# Side-chain swaps in a nanobody against a DUF7768 domain-containing protein

The surface covered by the binder combined a largely hydrophobic helical face, neighbouring acidic side chains, and an adjoining patch of strands and loop. It belonged to a DUF7768 domain-containing protein from Eubacteriales, and the binder was a 122-residue nanobody (VHH). Nothing was assayed: all structures and effects on binding were computed predictions.

Target sequence: MNNKPWAYVTSAWSADRSRAKRSAKRYCRKLYEAGYTPICPLLSLPEVIDTSNADEYKDYMDMSEDMLRRSRILVVCGSAVDDTVLTDIAIANRFHVASSTMRGVLGVDKNKKEQ

Starting binder sequence: EVQLVESGGGVVQPGGSLRLSCAASGFTDSIVRMYWYRQAAGIERELIASIVGDFLPKYVDSVKGRFTISRDNSENTMYLQMNSLRAEDTGLYYCASLEILSIRGGIRKEYWGQGTLVTVSS

Predicted structure:
Amino acid sequence: MNNKPWAYVTSAWSADRSRAKRSAKRYCRKLYEAGYTPICPLLSLPEVIDTSNADEYKDYMDMSEDMLRRSRILVVCGSAVDDTVLTDIAIANRFHVASSTMRGVLGVDKNKKEQ
Amino acid sequence: EVQLVESGGGVVQPGGSLRLSCAASGFTDSIVRMYWYRQAAGIERELIASIVGDFLPKYVDSVKGRFTISRDNSENTMYLQMNSLRAEDTGLYYCASLEILSIRGGIRKEYWGQGTLVTVSS
């Protein structure tokens, strides 16, 4: 069984959290269909971690950062850019993780076709 | 400390082209976003284009299709290619940047250049 490379999904969450969650699910599905393992901590971790608690927020940041540094690529999805997206780009830059848009990732035909 | 130095301003005829540069130095972490602003005489400075990383440009309607923002692979220099220039594009063009100094602390800092003058006249 081949491991699918990790694609870390980042998108804006500051305007409408329900709409942002639905959009993130769609982005993750598209990356899965393109042969990636979608990684999206914002879609799952806030369901079990109280980010208003300072210690738990630190753990959230540590876990999210670790997932991003282990990813093949950071994928910026959607047109809006908020603090979430900017923070993820800064982390990716710090750990030399390549960054792209969804269009950029899906436009590389040899990465999308089956083997 | 981040320093931003703009260059490439000058006098050009309507319909002409000009390429502005903004060289960034002195940053301690990563500059995640860079901006071009312009200021016409008697008017407040306005944002005209921005770029996140080197891959996500955005423009105001008045420059879409005529101006192109880009950033080199080293992330040290940003460019503004200005085509089909009009008299109303005349003004002082400023580079600005956003550095994230502390990811965990949420500390961010904006830096500004001194500006480069663009004059579009026949």

Residues were numbered sequentially along each chain, without an antibody numbering scheme. In the starting binder's first recognition loop, CDR1, V32 rested against target L86, I89 and A90, and R33 against target V81. CDR2 reached the strands and loop. CDR3 laid I100 and I103 on the helical face and paired R104 and R108 with the target's acidic residues. Each variant was built on the running best, initially this design.

## 1. R to N at position 108

Predicted binding was severely impaired by R to N at position 108. In CDR3, the arginine had formed a salt bridge with target D83, whereas the variant could not be placed reliably on the target. Asparagine is shorter and neutral, so it probably lacked both the reach and the charge to pair with that aspartate.

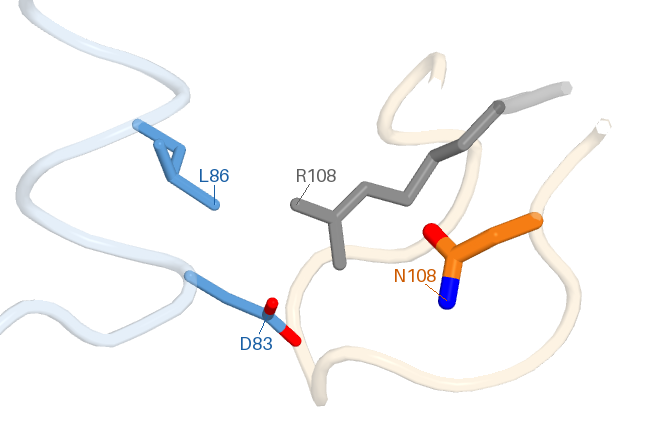
R to N at position 108, overlaid on the earlier pose near target D83 and L86, with the old side chain gray, the new one orange and target residues blue. Here and below, any dashes link polar atoms that lie close in one sampled model; the text follows the consensus of the predictions, so the two can differ.

## 2. R to M at position 33 and K to V at position 58

Together, R to M at position 33 and K to V at position 58 left the modelled hold far looser. Binder R33 had leaned on target V81, and K58 in CDR2 had hydrogen-bonded to the backbone of target S79. No credible binding arrangement remained. A valine side chain cannot donate that bond, although either swap could have contributed.

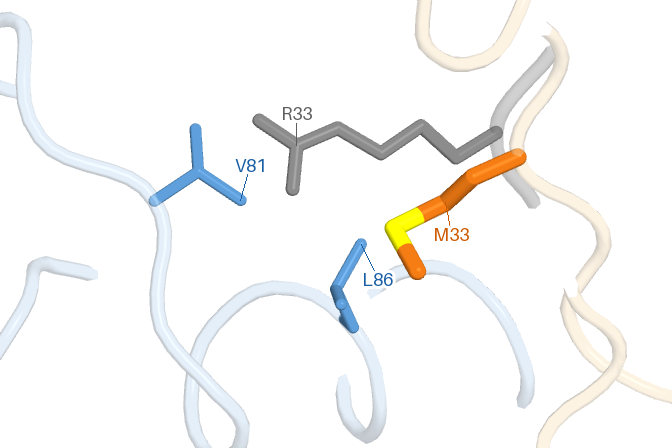
R to M at position 33, overlaid on the earlier pose near target V81 and L86.

## 3. G to N at position 53

Computationally, the binder carrying G to N at position 53 bound more favorably and became the running best. Glycine had made no stable contact, whereas asparagine's amide gave CDR2 a hydrogen bond to target N93, apparently exploiting a polar partner beside the hydrophobic face. Binder L56 also settled against target T101, while binder V52 lost contact with target L86.

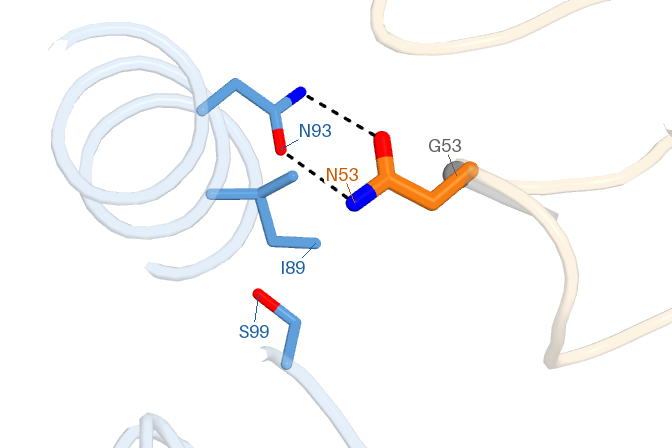
G to N at position 53, with target I89, N93 and S99.

## 4. S to T at position 30 and F to I at position 55

With S to T at position 30 and F to I at position 55, predicted affinity rose, and both swaps were carried forward. In CDR1, serine had lacked a steady partner. Threonine, with its extra methyl group, packed against target A90 and N93 and hydrogen-bonded to the latter, while binder D29 gained a salt bridge with target R94. In CDR2, isoleucine kept phenylalanine's contacts with target V76, S99, S100 and T101. The new contacts lay in CDR1, but neither swap could be credited alone.

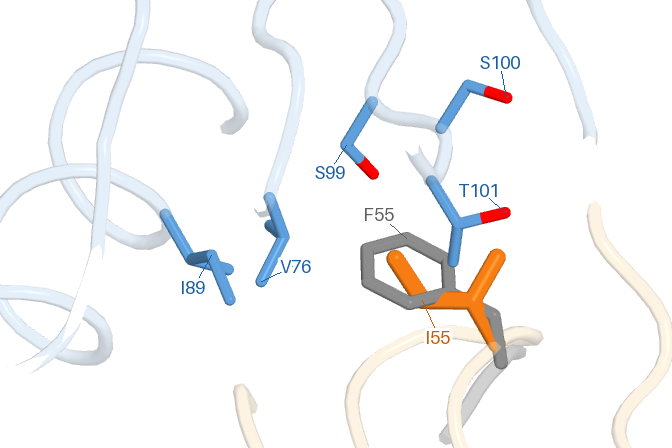
F to I at position 55, with target V76, I89, S99, S100 and T101.

## 5. L to V at position 98

The variant with L to V at position 98 was predicted to associate less readily and was set aside. Leucine in CDR3 had only grazed target L86, and the shorter valine made no lasting contact. So marginal a contact explained little, though leucine may also have supported the loop's shape.

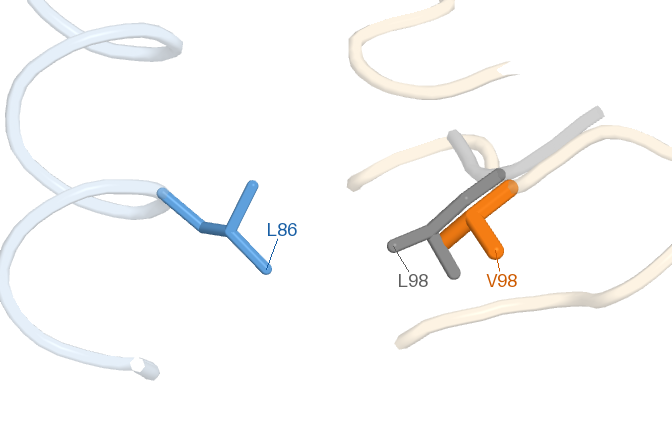
L to V at position 98, with target L86.

## 6. D to I at position 29 and V to A at position 52

Modelled binding was greatly impaired under D to I at position 29 and V to A at position 52. Binder D29 had paired with target R94, and binder V52 had covered target V81 and I89. The variant had no dependable placement. Loss of charge, reduced hydrophobic packing or both could have been responsible.

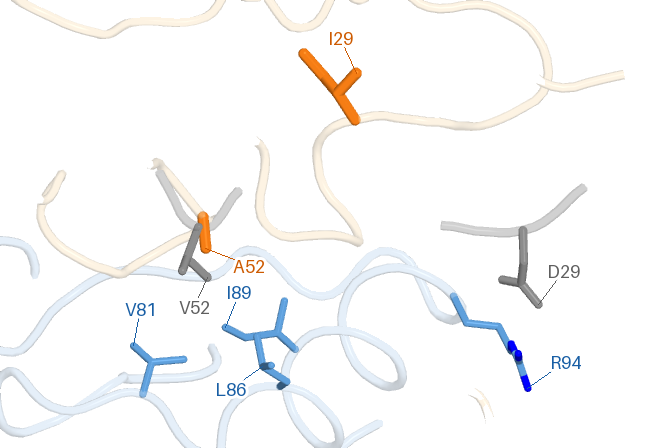
V to A at position 52 and D to I at position 29, overlaid on the earlier pose near target V81, L86, I89 and R94.

## 7. T to Y at position 30

Swapping T to Y at position 30 loosened the predicted hold. Tyrosine packed against and hydrogen-bonded to target R94, giving up threonine's contacts with target A90 and N93. That arginine in turn lost its salt bridge with binder D29 and its packing with binder I103. The large ring appeared to displace more useful interactions than it supplied.

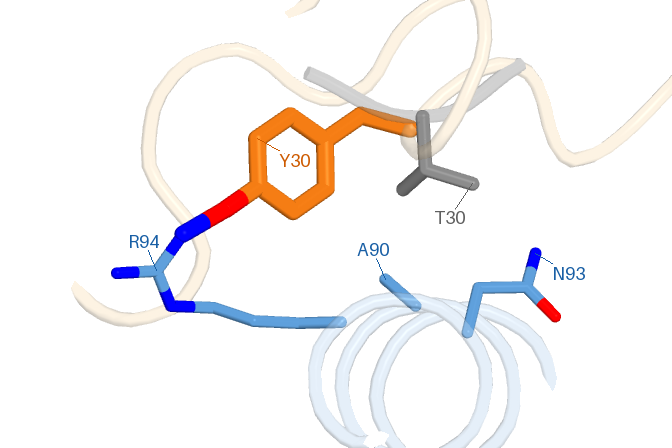
T to Y at position 30, with target A90, N93 and R94.

## 8. I to V at position 103

In the computation, the variant with I to V at position 103 bound comparably to the running best, which was retained. The smaller CDR3 side chain kept target I91 and R94 but no longer reached A90. Binder R104 lost its salt bridge with target E65 and approached the like-charged target K58. These changes carried no evident net cost, perhaps because the remaining packing sufficed.

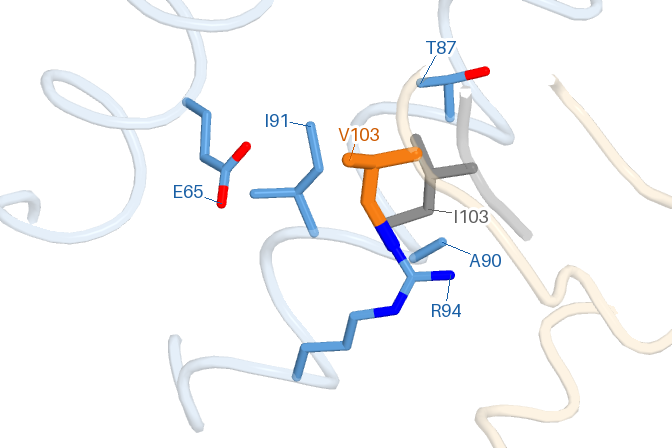
I to V at position 103, with target E65, T87, A90, I91 and R94.

## 9. I to F at position 100 and R to E at position 108

Expected affinity fell sharply with I to F at position 100 and R to E at position 108. Binder I100 had sat against target L86 and A90, with binder R108 bridging to target D83. No convincing complex emerged for the variant. Glutamate could have repelled the aspartate and phenylalanine could have crowded the helix, but their effects were not separated.

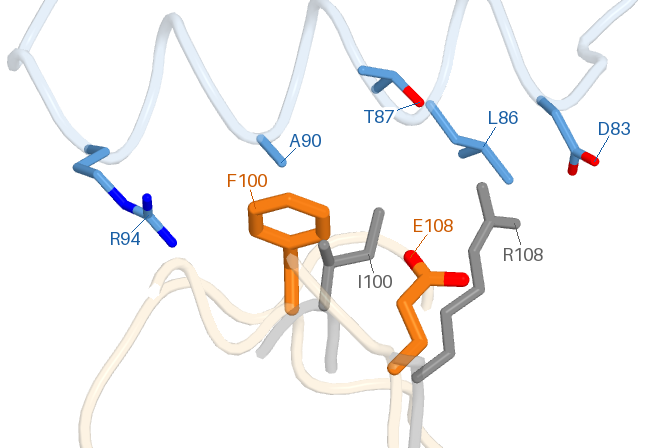
I to F at position 100 and R to E at position 108, overlaid on the earlier pose near target D83, L86 and A90.

## 10. V to T at position 32

With V to T at position 32, the modelled binder associated less readily. Threonine, similar in shape, preserved valine's contacts with target I89 and A90. However, binder T30 lost its packing on target A90 and its hydrogen bond to N93, and binder R104 neared the positive target K58. A hydroxyl probably suited this hydrophobic spot poorly and unsettled CDR1.

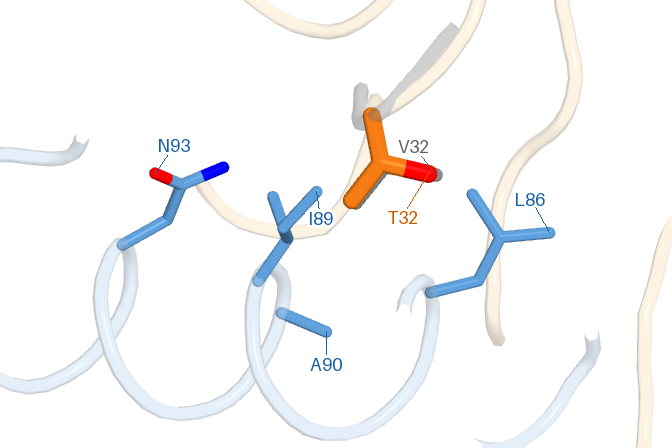
V to T at position 32, with target L86, I89, A90 and N93.

## 11. R to K at position 108

Predicted binding was preserved under R to K at position 108, and the running best stood. Lysine maintained the salt bridge with target D83, although binder I100 lost contact with target L86. Set beside the asparagine variant, this suggested that a long, positive side chain mattered more than arginine's particular shape.

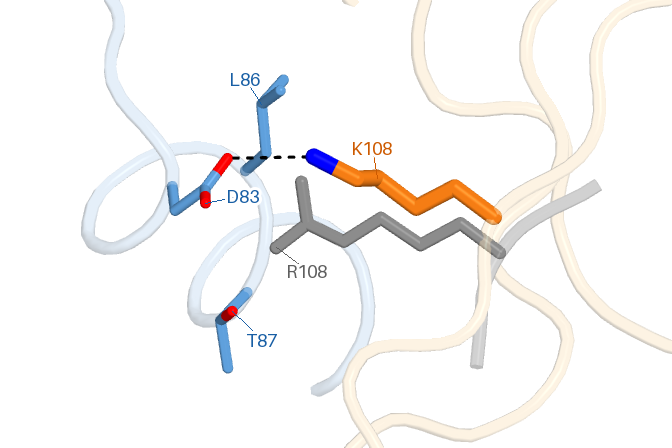
R to K at position 108, with target D83, L86 and T87.

## 12. D to W at position 29

Swapping D to W at position 29 left the computed hold about as it was, and aspartate was kept. Tryptophan replaced the salt bridge to target R94 with packing against target A90 and R94, both of which binder I103 ceased to contact. The broad ring plausibly made up for the interactions lost.

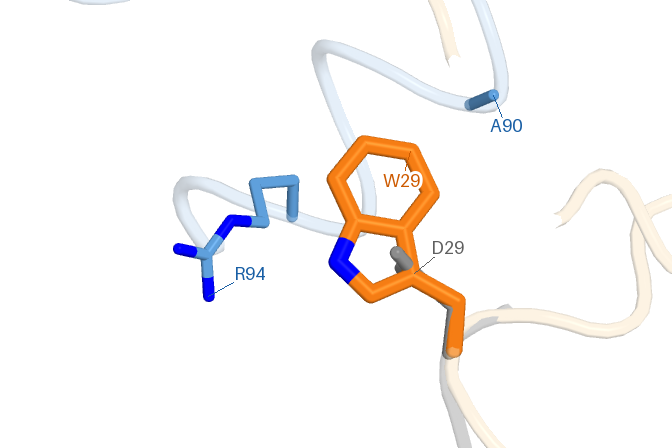
D to W at position 29, with target A90 and R94.

## 13. L to Y at position 101

The binder carrying L to Y at position 101 was predicted to bind much like the running best and did not replace it. Both side chains merely brushed target R94. This CDR3 position seemed peripheral enough to accommodate a larger, aromatic residue without benefit or penalty.

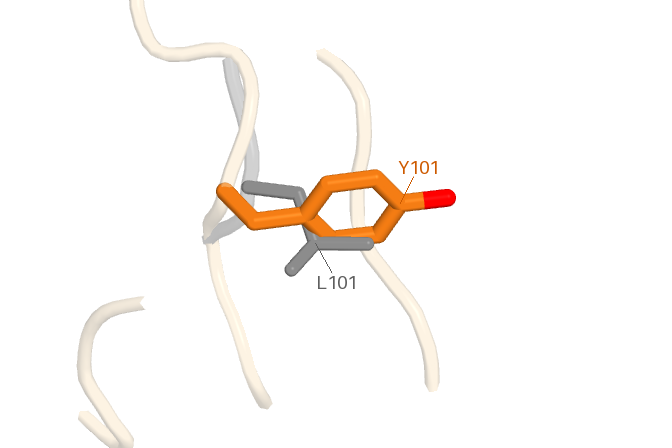
L to Y at position 101, with no target residue close enough to be drawn.

## 14. I to Q at positions 100 and 103

Predicted affinity dropped steeply with I to Q at both positions 100 and 103. Between them, these CDR3 isoleucines had covered target L86, A90, I91 and R94, and the variant found no reliable position on the target. Polar amides were probably a poor match for this mostly nonpolar face, though each swap's share remained unknown.

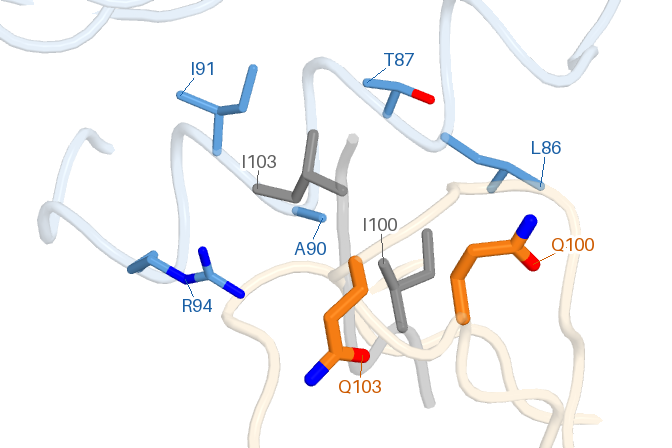
I to Q at positions 100 and 103, overlaid on the earlier pose near target L86, A90, I91 and R94.

## 15. I to F at position 55 and L to Q at position 101

Combining I to F at position 55 with L to Q at position 101 made modelled association less favorable. Phenylalanine touched the same target strand residues as isoleucine, and glutamine turned a glancing contact with target R94 into a backbone hydrogen bond. Binder R104 approached target K58, but had done so without net penalty in variant 8. The contacts did not clearly explain the decline.

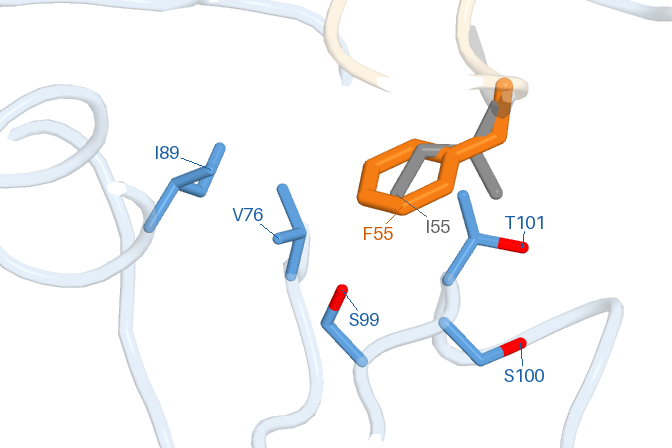
I to F at position 55, with target V76, I89, S99, S100 and T101.

## 16. N to G at position 53

Computed binding was strongly impaired by N to G at position 53. In the running best, the asparagine had hydrogen-bonded to target N93 and S99. Glycine made no steady contact, and binder V32 also lost its packing against target I89. This reversal supported the inference that the amide anchored CDR2 between the target's helix and strand.

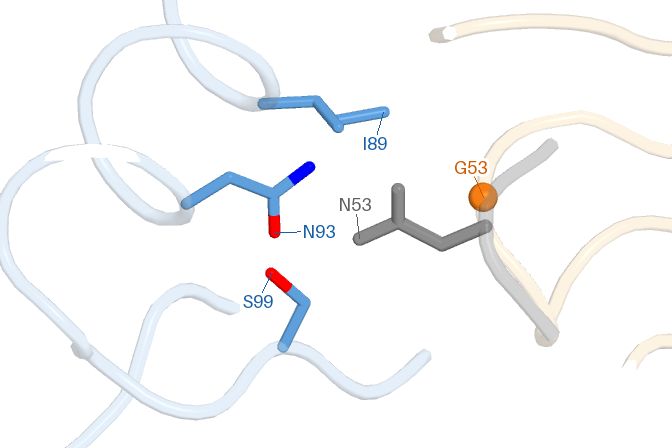
N to G at position 53, with target I89, N93 and S99.

## 17. N to S at position 53 and I to Q at position 100

The predicted hold was much looser after N to S at position 53 and I to Q at position 100. The original residues had hydrogen-bonded to target N93 and S99 and packed against target L86 and A90, respectively. The variant's binding geometry was unresolved. Serine may have been too short, glutamine too polar, or both.

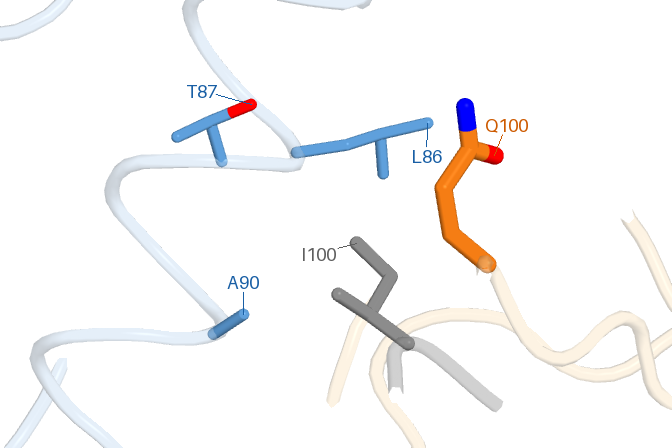
I to Q at position 100, overlaid on the earlier pose near target L86, T87 and A90.

## 18. I to Q at position 55 and L to Y at position 98

Computationally, the variant with I to Q at position 55 and L to Y at position 98 bound far less favorably. Binder I55 had covered the strand patch around target V76, while binder L98 had skimmed target L86. No trustworthy complex was obtained. Added polarity on the strands and added bulk in CDR3 were both plausible causes.

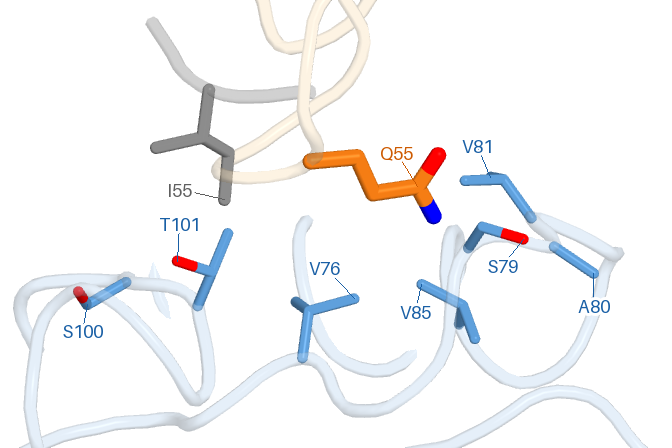
I to Q at position 55, overlaid on the earlier pose near target V76, V81, S100 and T101.

## 19. K to W at position 58

Expected affinity fell greatly with K to W at position 58. Lysine had hydrogen-bonded to the backbone of target S79, and the variant could not be positioned with confidence. As in variant 2, the replacement lacked a flexible chain ending in an amine, which was probably what suited this target loop.

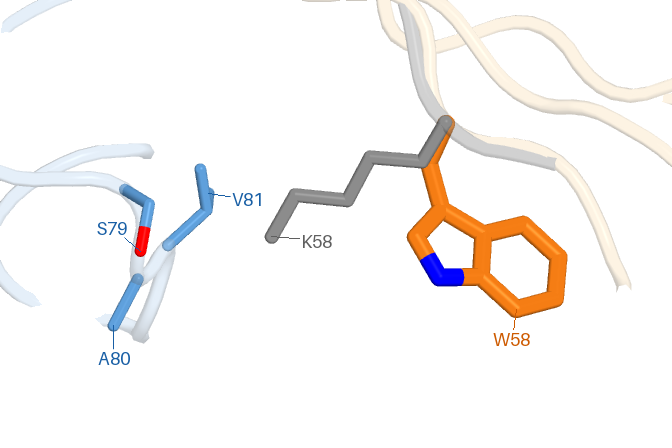
K to W at position 58, overlaid on the earlier pose near target S79, A80 and V81.

## The best design and what the target favored

Variant 4 ranked best overall, carrying S to T at position 30, G to N at position 53 and F to I at position 55. Its predicted binding was far better than that of the start, and its interface was modelled with moderate confidence.

Final binder sequence: EVQLVESGGGVVQPGGSLRLSCAASGFTDTIVRMYWYRQAAGIERELIASIVNDILPKYVDSVKGRFTISRDNSENTMYLQMNSLRAEDTGLYYCASLEILSIRGGIRKEYWGQGTLVTVSS

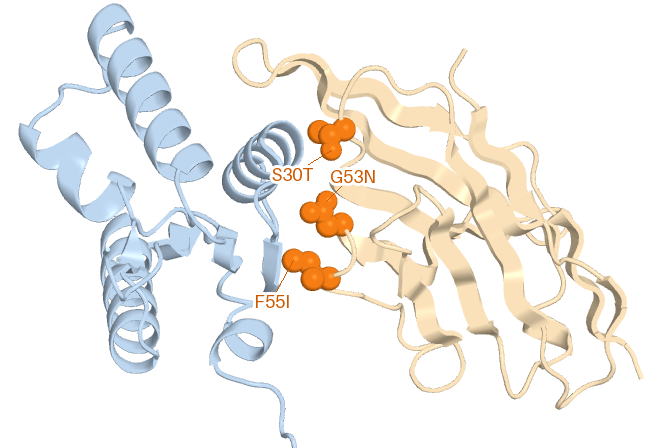
The whole final complex, with the target pale blue, the binder pale orange and side chains differing from the start as orange spheres.

The predictions favored a hydrophobic centre bordered by specific polar anchors. Single swaps gave the clearest support to asparagine at binder position 53 for target N93 and S99, lysine at 58 for the target S79 backbone, and arginine or lysine at 108 for target D83. Binder R104 paired with target D62 and E65 but was never varied.

Against the helix, the predictions preferred compact threonine at binder position 30, nonpolar valine at 32, leucine at 98, and isoleucine or valine at 103. Binder V52, I55 and I100 completed the hydrophobic packing, although they were changed only in paired swaps. Binder positions 29 and 101 tolerated aromatic residues without gain.

The predictions argued against removing the polar anchors, placing a bulky ring at binder position 30, shortening the side chain at 98, or introducing polar groups into the hydrophobic centre.